# Refining a nanobody against the exodeoxyribonuclease 7 small subunit

Target, the exodeoxyribonuclease 7 small subunit from Chloroflexota: MSDNSNPTPEQLENLTFEEVLALLNETVSNLDQGDLSLDHATKLYEQGMIFSEICLKRLNDAQLKISDIQEKHSKSTENNLANT

Starting nanobody: QVQLVESGGGSVQAGGSLRLSCAASGNILVILSMGWFRQGPGKEREGVASINTLGGSTYYTDSVKGRFTISQDNAKNTIYLQMNSLKPEDTAMYFCAGKFLIRGPSGRPVIRSYWGRGTQVTVSS

Predicted structure:
Amino acid sequence: MSDNSNPTPEQLENLTFEEVLALLNETVSNLDQGDLSLDHATKLYEQGMIFSEICLKRLNDAQLKISDIQEKHSKSTENNLANT
Amino acid sequence: QVQLVESGGGSVQAGGSLRLSCAASGNILVILSMGWFRQGPGKEREGVASINTLGGSTYYTDSVKGRFTISQDNAKNTIYLQMNSLKPEDTAMYFCAGKFLIRGPSGRPVIRSYWGRGTQVTVSS
């Protein structure tokens, strides 16, 4: 029904994780409404899958970044203890 | 913040047509839904037509089905209401309303609803 998927892939790249998560939550809320046609529910599901995949990728990237920070912090702490 | 501005109202004879426009402006991240409501003299406000842009669903109240068509132009953040075969019963103040994802003051996303000031539609017998 939309003349282009709203939002577009380019718009999604410009949104933060929290902004895409807000879109996913709204999509889930709309799916939780009763009285959906099969066509409408299918389109909502497809959009939700796109948002979910983006959220999962960004969570994975954040977990990798956190692991790297933790490793650097542990090395800094070990160096400080060795100097004392 | 979002501002909605309606236009296209006026007076027509029964059986005539009008096209309403509602332009949304402001720091909009995503339009979630937009629609038209109306309030006739001495009546309560009622929903007329709406678009939910997530999934592309549309709604029409029974009294306008087949006569009114809602549409949108995403490039202009604008919705339209094409009103055909107008009846005196369609006389009302028509309001645009919408639900938007915006970036709040803290930089976090928020979903907010906004209303326009309305545009008058008058249908003479």
């Amino acid at each position: 029904m939309s003349d282009n998927s709203n939002p577009t892939p380019e718009q999604l790249e410009n949104l933060t994780f929290e902004e895409v998560l807000a879109l996913l939550n709204e999509t889930v809320s709309n799916l939780d409404q009763g009285d959906l046609s099969l066509d409408h529910a299918t389109k909502l599901y497809e959009q939700g899958m796109i948002f979910s995949e983006i959220c999962l990728k960004r969570l994975n990237d954040a977990q990798l970044k956190i692991s790297d920070i933790q490793e650097k912090h542990s090395k800094s702490t070990e160096n400080n203890l060795a100097n004392t | 913040q979002v501002q909605l501005v309606e236009s296209g109202g006026g007076s027509v004879q029964a059986g005539g047509s009008l096209r309403l426009s509602c332009a949304a402006s402001g720091n909009i991240l995503v339009i979630l839904s937009m629609g038209w409501f109306r309030q006739g003299p001495g009546k309560e406000r009622e929903g007329v037509a709406s678009i939910n842009t997530l999934g592309g669903s549309t709604y029409y109240t029974d009294s306008v089905k087949g006569r009114f068509t809602i549409s949108q132009d995403n490039a202009k953040n604008t919705i339209y209401l094409q009103m055909n075969s107008l009846k005196p019963e369609d006389t009302a103040m028509y309001f645009c309303a919408g639900k938007f994802l915006i970036r709040g003051p803290s930089g976090r996303p928020v979903i907010r609803s906004y209303w326009g000031r309305g545009t008058q539609v008058t249908v003479s017998s």

The site lay mostly on target helices, where acidic Glu18, Glu19 and Glu26 accompanied nonpolar Leu23, and a second stretch ran from His40 to Phe51. The nanobody's CDR1 and CDR3 loops covered the acidic patch, while CDR2 reached the second stretch.

All structures and binding outcomes here were predicted by modeling, not measured. Numbering is sequential along each chain, not by an antibody scheme, and residues belong to the nanobody unless marked as the target's.

## Round 1: V30G/P109V

V30G/P109V was predicted to bind more weakly than the starting design, which remained the current lead. Val30 had rested on target Leu23, and Pro109 against target Glu18 and Glu19. The variant could not be placed reliably, but losing a nonpolar side chain or proline's rigidity could have been responsible.

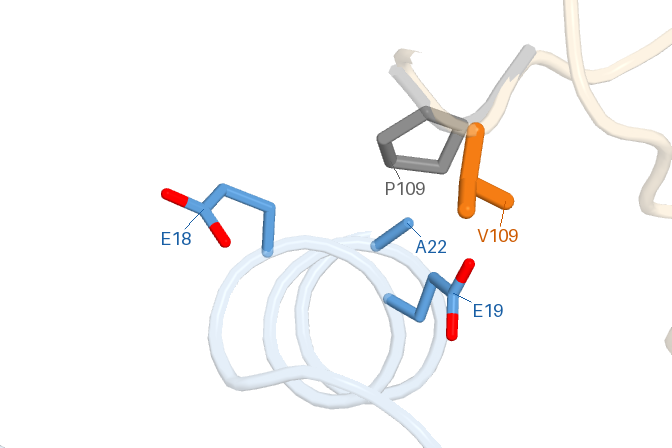
P109V overlaid on the lead's pose, with the old side chain gray, the new one orange, and target Glu18, Glu19 and Ala22 blue. Throughout, dashed lines are the polar contacts of just the one model drawn; the description keeps to bonds found in a majority of the models.

## Round 2: V30G/T53A

V30G/T53A was expected to hurt. Thr53 had only grazed target Asn6 and Gln47, and the variant gave no trustworthy complex. Two setbacks sharing V30G suggested, without proving, that covering target Leu23 mattered.

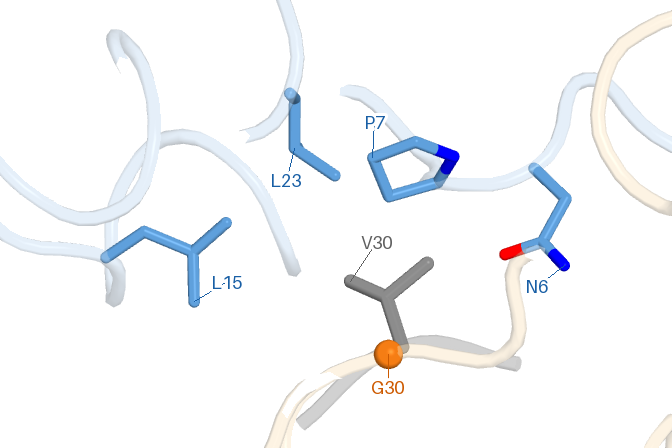
V30G overlaid near target Asn6, Pro7, Leu15 and Leu23.

## Round 3: V30I/T53I/K99T

Weaker binding was predicted for V30I/T53I/K99T. Its contacts were uncertain, but neutral threonine could not replace the salt bridge from Lys99 to target Glu26. The added bulk of two isoleucines may also have contributed.

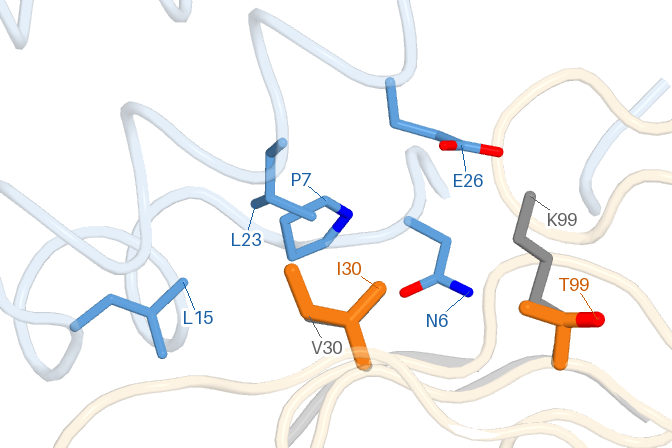
V30I/K99T overlaid near target Asn6, Pro7, Leu15, Leu23 and Glu26.

## Round 4: L29R/R103E

L29R/R103E left predicted binding about the same and was not kept. Arg103 had formed a salt bridge with target Glu19, whereas Glu103 found no steady partner. Meanwhile, position 29 exchanged packing against target Glu19 for a salt bridge to it and a hydrogen bond to the backbone of target Asn14. Moving the positive charge between loops, with some added packing elsewhere, plausibly offset the loss.

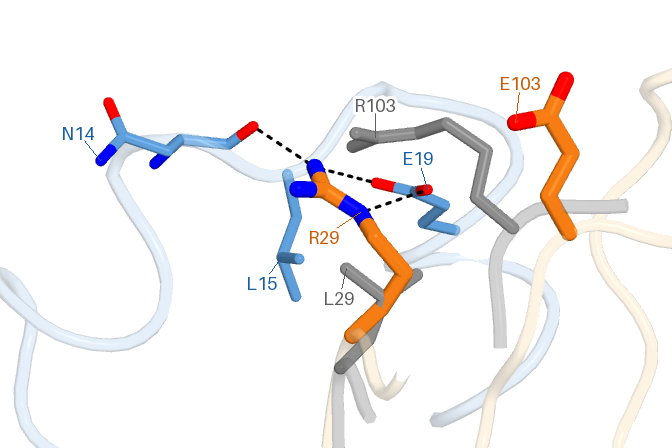
L29R/R103E with target Asn14, Leu15 and Glu19.

## Round 5: L101R/P109H

L101R/P109H was expected to hurt binding. Leu101 had lain against target Glu19 and Leu23, and Pro109 against target Glu18 and Glu19. No dependable arrangement emerged. Despite the nearby acids, these positions may have suited nonpolar side chains better than larger polar ones.

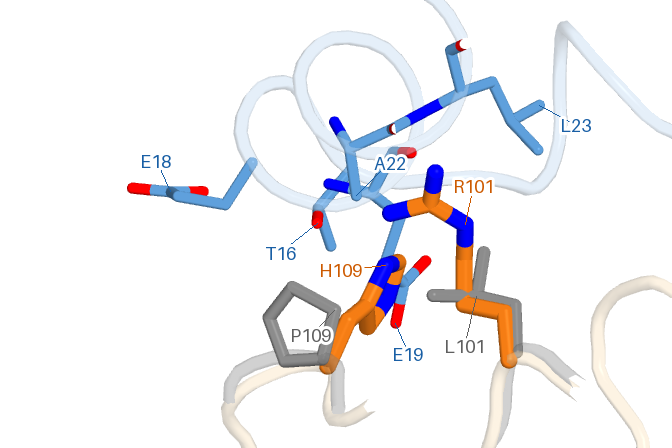
L101R/P109H overlaid near target Glu18, Glu19, Ala22 and Leu23.

## Round 6: L54R/G56N

With L54R/G56N, the nanobody was predicted to bind more weakly. Leu54 had contacted target Glu26 and Phe51, while Gly56 scarcely reached target Met1. The variant's placement was unresolved, but putting a charge where leucine had met an aromatic ring seemed the likelier cost.

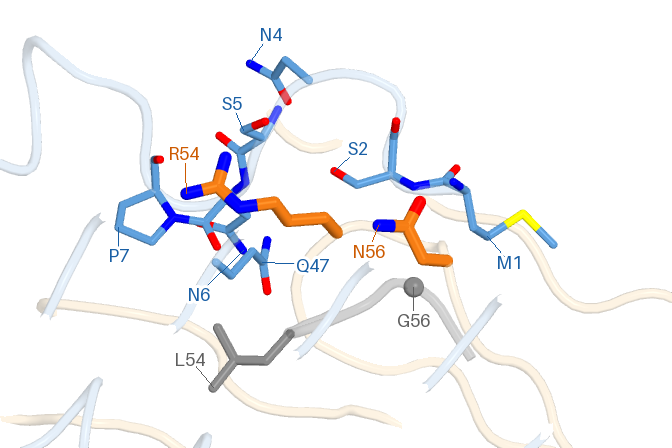
L54R/G56N overlaid near target Met1, Asn6, Pro7 and Gln47.

## Round 7: L29I/L54V

The swaps L29I/L54V were expected to hurt. Both kept nonpolar character but moved the side chain's branch closer to the backbone. Valine is also shorter, so it may have failed to span target Glu26 and Phe51 as Leu54 had, although the model was too uncertain to show this.

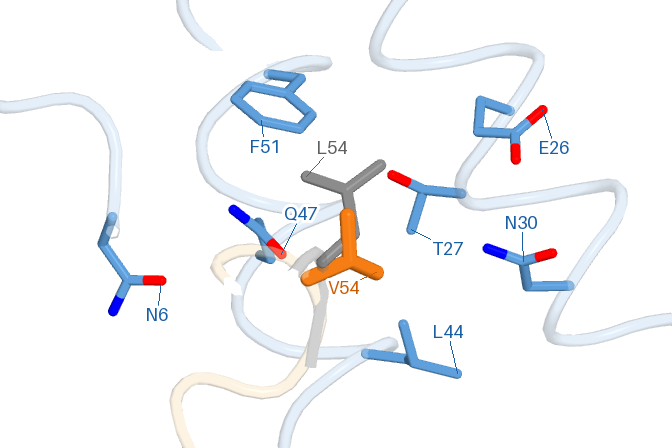
L54V with target Glu26, Thr27, Gln47 and Phe51.

## Round 8: L29I/G55P

Predicted binding was essentially unchanged by L29I/G55P, and the current lead stayed. Ile29 kept leucine's contact with target Glu19, pointing to L54V as the previous round's liability. Gly55's backbone hydrogen bond to target Gln47 gave way to proline packing against target Lys43 and Leu44. Leu54 gained contact with target Gln47 while Leu32 lost target Glu26, so gains and losses apparently balanced.

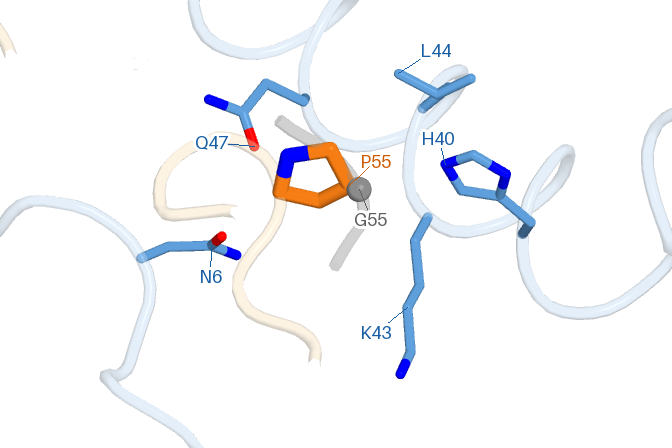
G55P with target His40, Lys43, Leu44 and Gln47.

## Round 9: G55A/G56N/S57V

G55A/G56N/S57V was predicted to bind more tightly and became the current lead. Ala55 settled against target Lys43 and Leu44, giving up glycine's hydrogen bond to target Gln47. Val57 lost serine's hydrogen bond to target His40 but kept the packing and extended it to target Lys43, which Asn56 only brushed. Elsewhere, Val30 reached target Pro7, and Asn74 target Asn6.

Small nonpolar groups plausibly suited this surface, since even lysine offers a hydrocarbon stem, but no single swap could be credited.

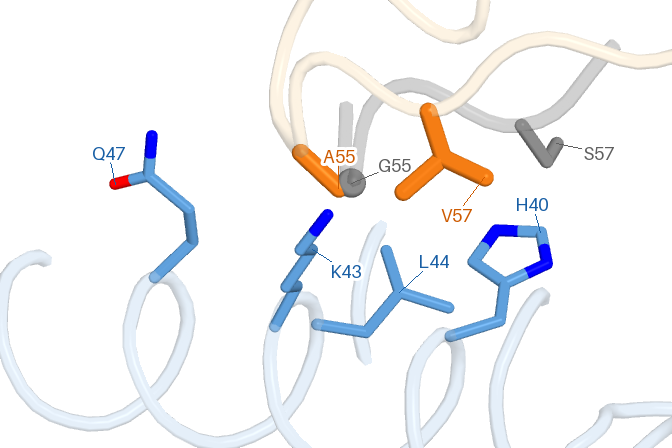
G55A/S57V with target His40, Lys43, Leu44 and Gln47.

## Round 10: A55Q/P109V

A55Q/P109V was predicted to bind far more weakly than the new lead. No reliable complex was obtained. Glutamine may have crowded alanine's niche beside target Lys43 and Leu44, but P109V, also present in round 1, remained a suspect.

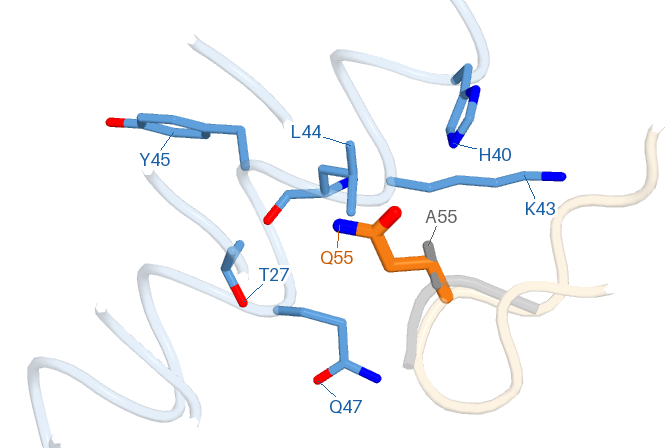
A55Q overlaid near target His40, Lys43, Leu44 and Gln47.

## Round 11: I31V/L101Y

I31V/L101Y was expected to hurt greatly. Ile31 had hydrogen-bonded to target Asn6 through its backbone, which valine could in principle also do. Fitting tyrosine into leucine's place against target Glu19 and Leu23 looked harder, though the new contacts could not be established.

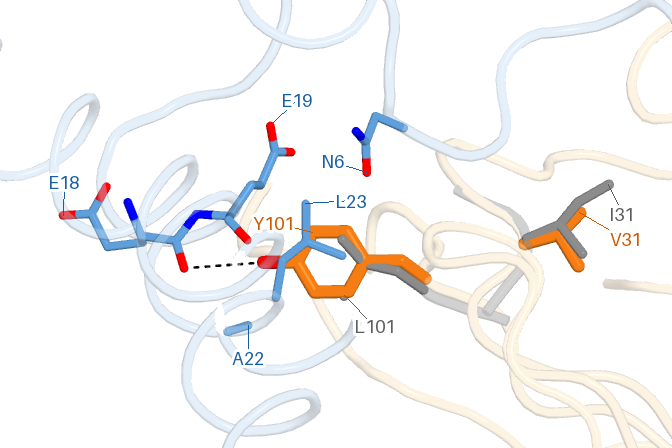
I31V/L101Y with target Asn6, Glu19, Ala22 and Leu23.

## Round 12: T53V/L101S

Much weaker binding was predicted for T53V/L101S. Thr53 had hydrogen-bonded to target Asn6 in the current lead, and valine lacks its hydroxyl. Serine offered little of the nonpolar surface that Leu101 had presented to target Leu23. Without a credible placement, either explanation remained possible.

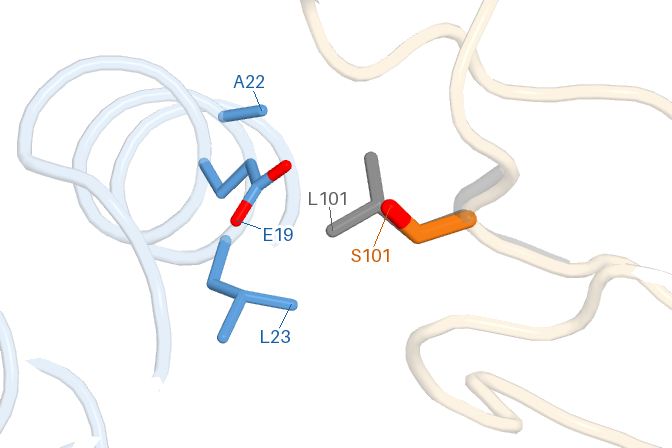
L101S overlaid near target Glu19, Ala22 and Leu23.

## Round 13: L32S/K99R

L32S/K99R was expected to help, and both swaps were carried forward. Leu32 had simply leaned on target Glu26, whereas Ser32 kept that contact and added a hydrogen bond. Arg99 preserved lysine's salt bridge to the same residue, while Leu54 and Ile111 gained contact with target Leu23. A hydroxyl and a guanidinium group together may have satisfied the carboxylate better.

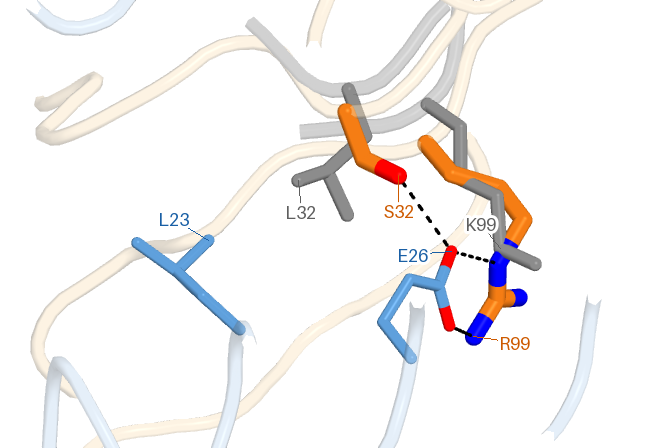
L32S/K99R with target Leu23 and Glu26.

## Round 14: N52D/T53F

Tighter binding was predicted for N52D/T53F, making it the current lead. Asn52 had hardly reached target Asn30 and Leu44, but Asp52 lay against target His40 and hydrogen-bonded to it, a natural pairing of carboxylate and imidazole. Position 53 still bonded to target Asn6, now backbone to backbone, and Leu54 lost target Leu23. The histidine contact offered a plausible explanation, while the contacts revealed no role for the phenyl ring.

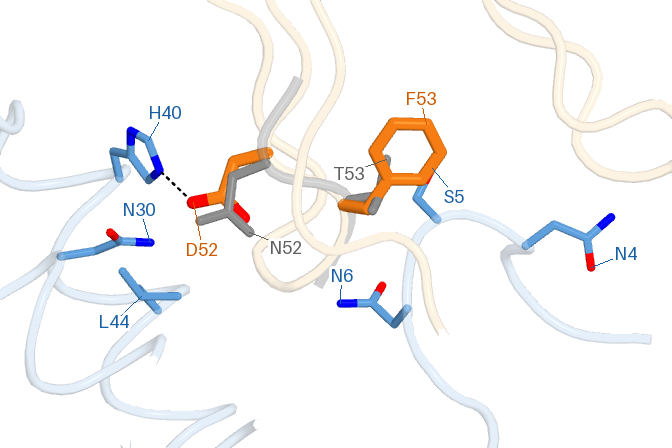
N52D/T53F with target Asn6, Asn30, His40 and Leu44.

## Round 15: R99K/R103M

R99K/R103M was predicted to bind more weakly. Lys99 retained the salt bridge to target Glu26 without arginine's packing, and neutral Met103 gave up the bridge to target Glu19. Packing also disappeared between Ser32 and target Glu26, and between Ile111 and target Ala22 and Leu23. Unlike in round 4, no new positive charge compensated, which may explain the difference.

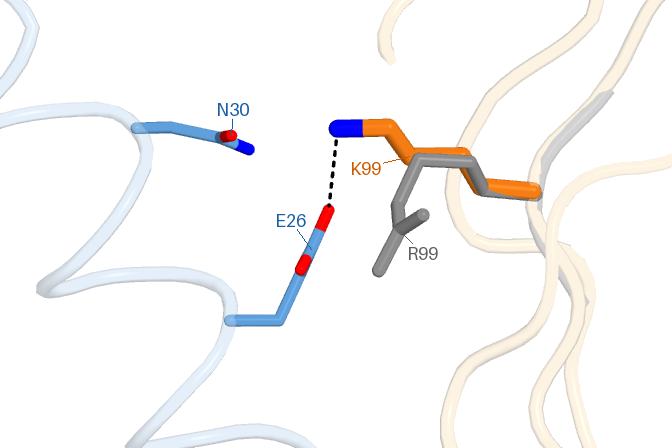
R99K with target Glu26 and Asn30.

## Round 16: D52P/R99F

D52P/R99F was expected to hurt severely. The swaps removed the groups that had bonded to target His40 and Glu26, and proline may also have distorted CDR2. The resulting complex was too doubtful to interpret.

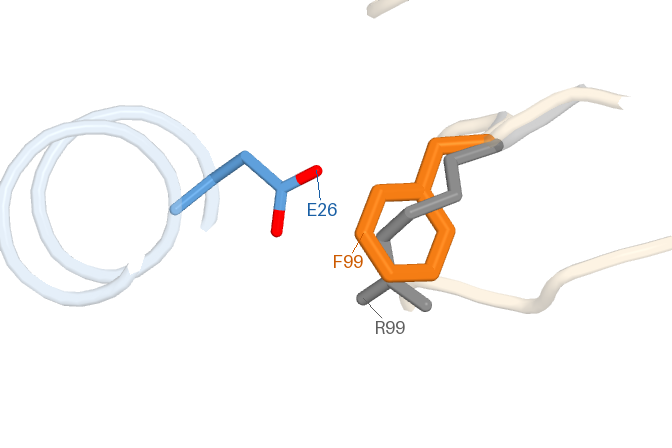
R99F overlaid near target Glu26.

## Round 17: A55H/R99H

For A55H/R99H, far weaker binding was predicted, and no convincing pose emerged. Histidine is shorter than arginine and mostly neutral, so it probably partnered target Glu26 poorly. At position 55, its ring may have crowded target Lys43 and Leu44.

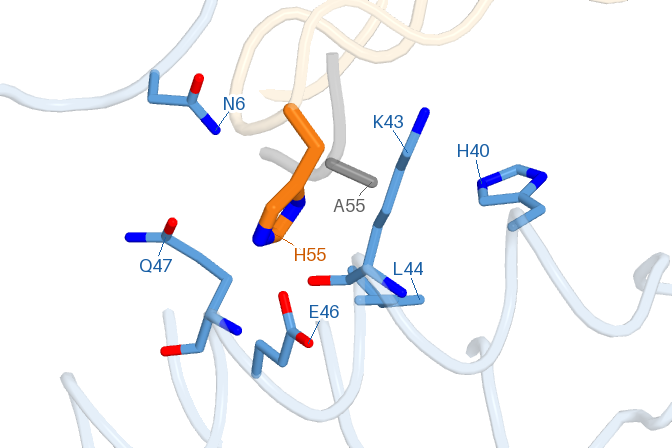
A55H overlaid near target His40, Lys43, Leu44 and Gln47.

## The resulting design

The round 14 lead was the best overall, carrying L32S/N52D/T53F/G55A/G56N/S57V/K99R. It was predicted to bind far more tightly than the start, with moderate confidence in the modeled interface.

Its sequence: QVQLVESGGGSVQAGGSLRLSCAASGNILVISSMGWFRQGPGKEREGVASIDFLANVTYYTDSVKGRFTISQDNAKNTIYLQMNSLKPEDTAMYFCAGRFLIRGPSGRPVIRSYWGRGTQVTVSS

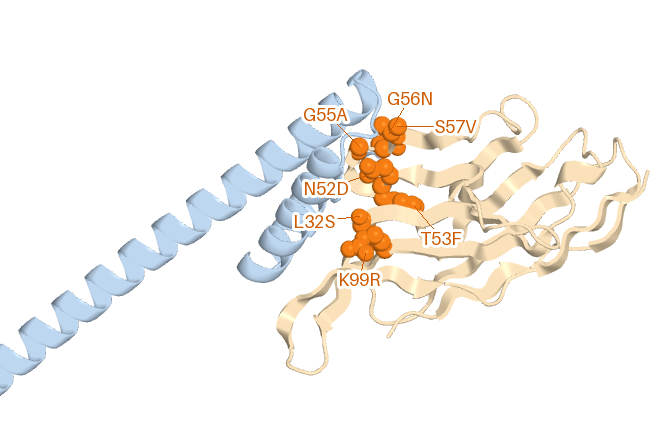
The whole final complex, with the target pale blue, the nanobody pale orange and side chains that differ from the start as orange spheres.

## What this target wants from a binder

The predictions favored polar partners for the target's acids: Ser32 and Arg99 for target Glu26, and a positive charge for target Glu19, supplied by Arg103 or possibly from position 29. Beside these, they favored nonpolar cover, with Val30, Leu101 and Ile111 on target Leu23, Leu54 on target Phe51, and Pro109 against target Glu18 and Glu19. In CDR2, the preferred combination put Asp52 on target His40, compact Ala55 and Val57 around target Lys43, and the backbone of residue 53 against target Asn6.

The predictions disfavored variants that removed the charge at 99, put glutamine or histidine at 55, or replaced Val30, Leu54, Leu101 or Pro109. Because every swap was tested alongside others, these position-by-position preferences remain inferences.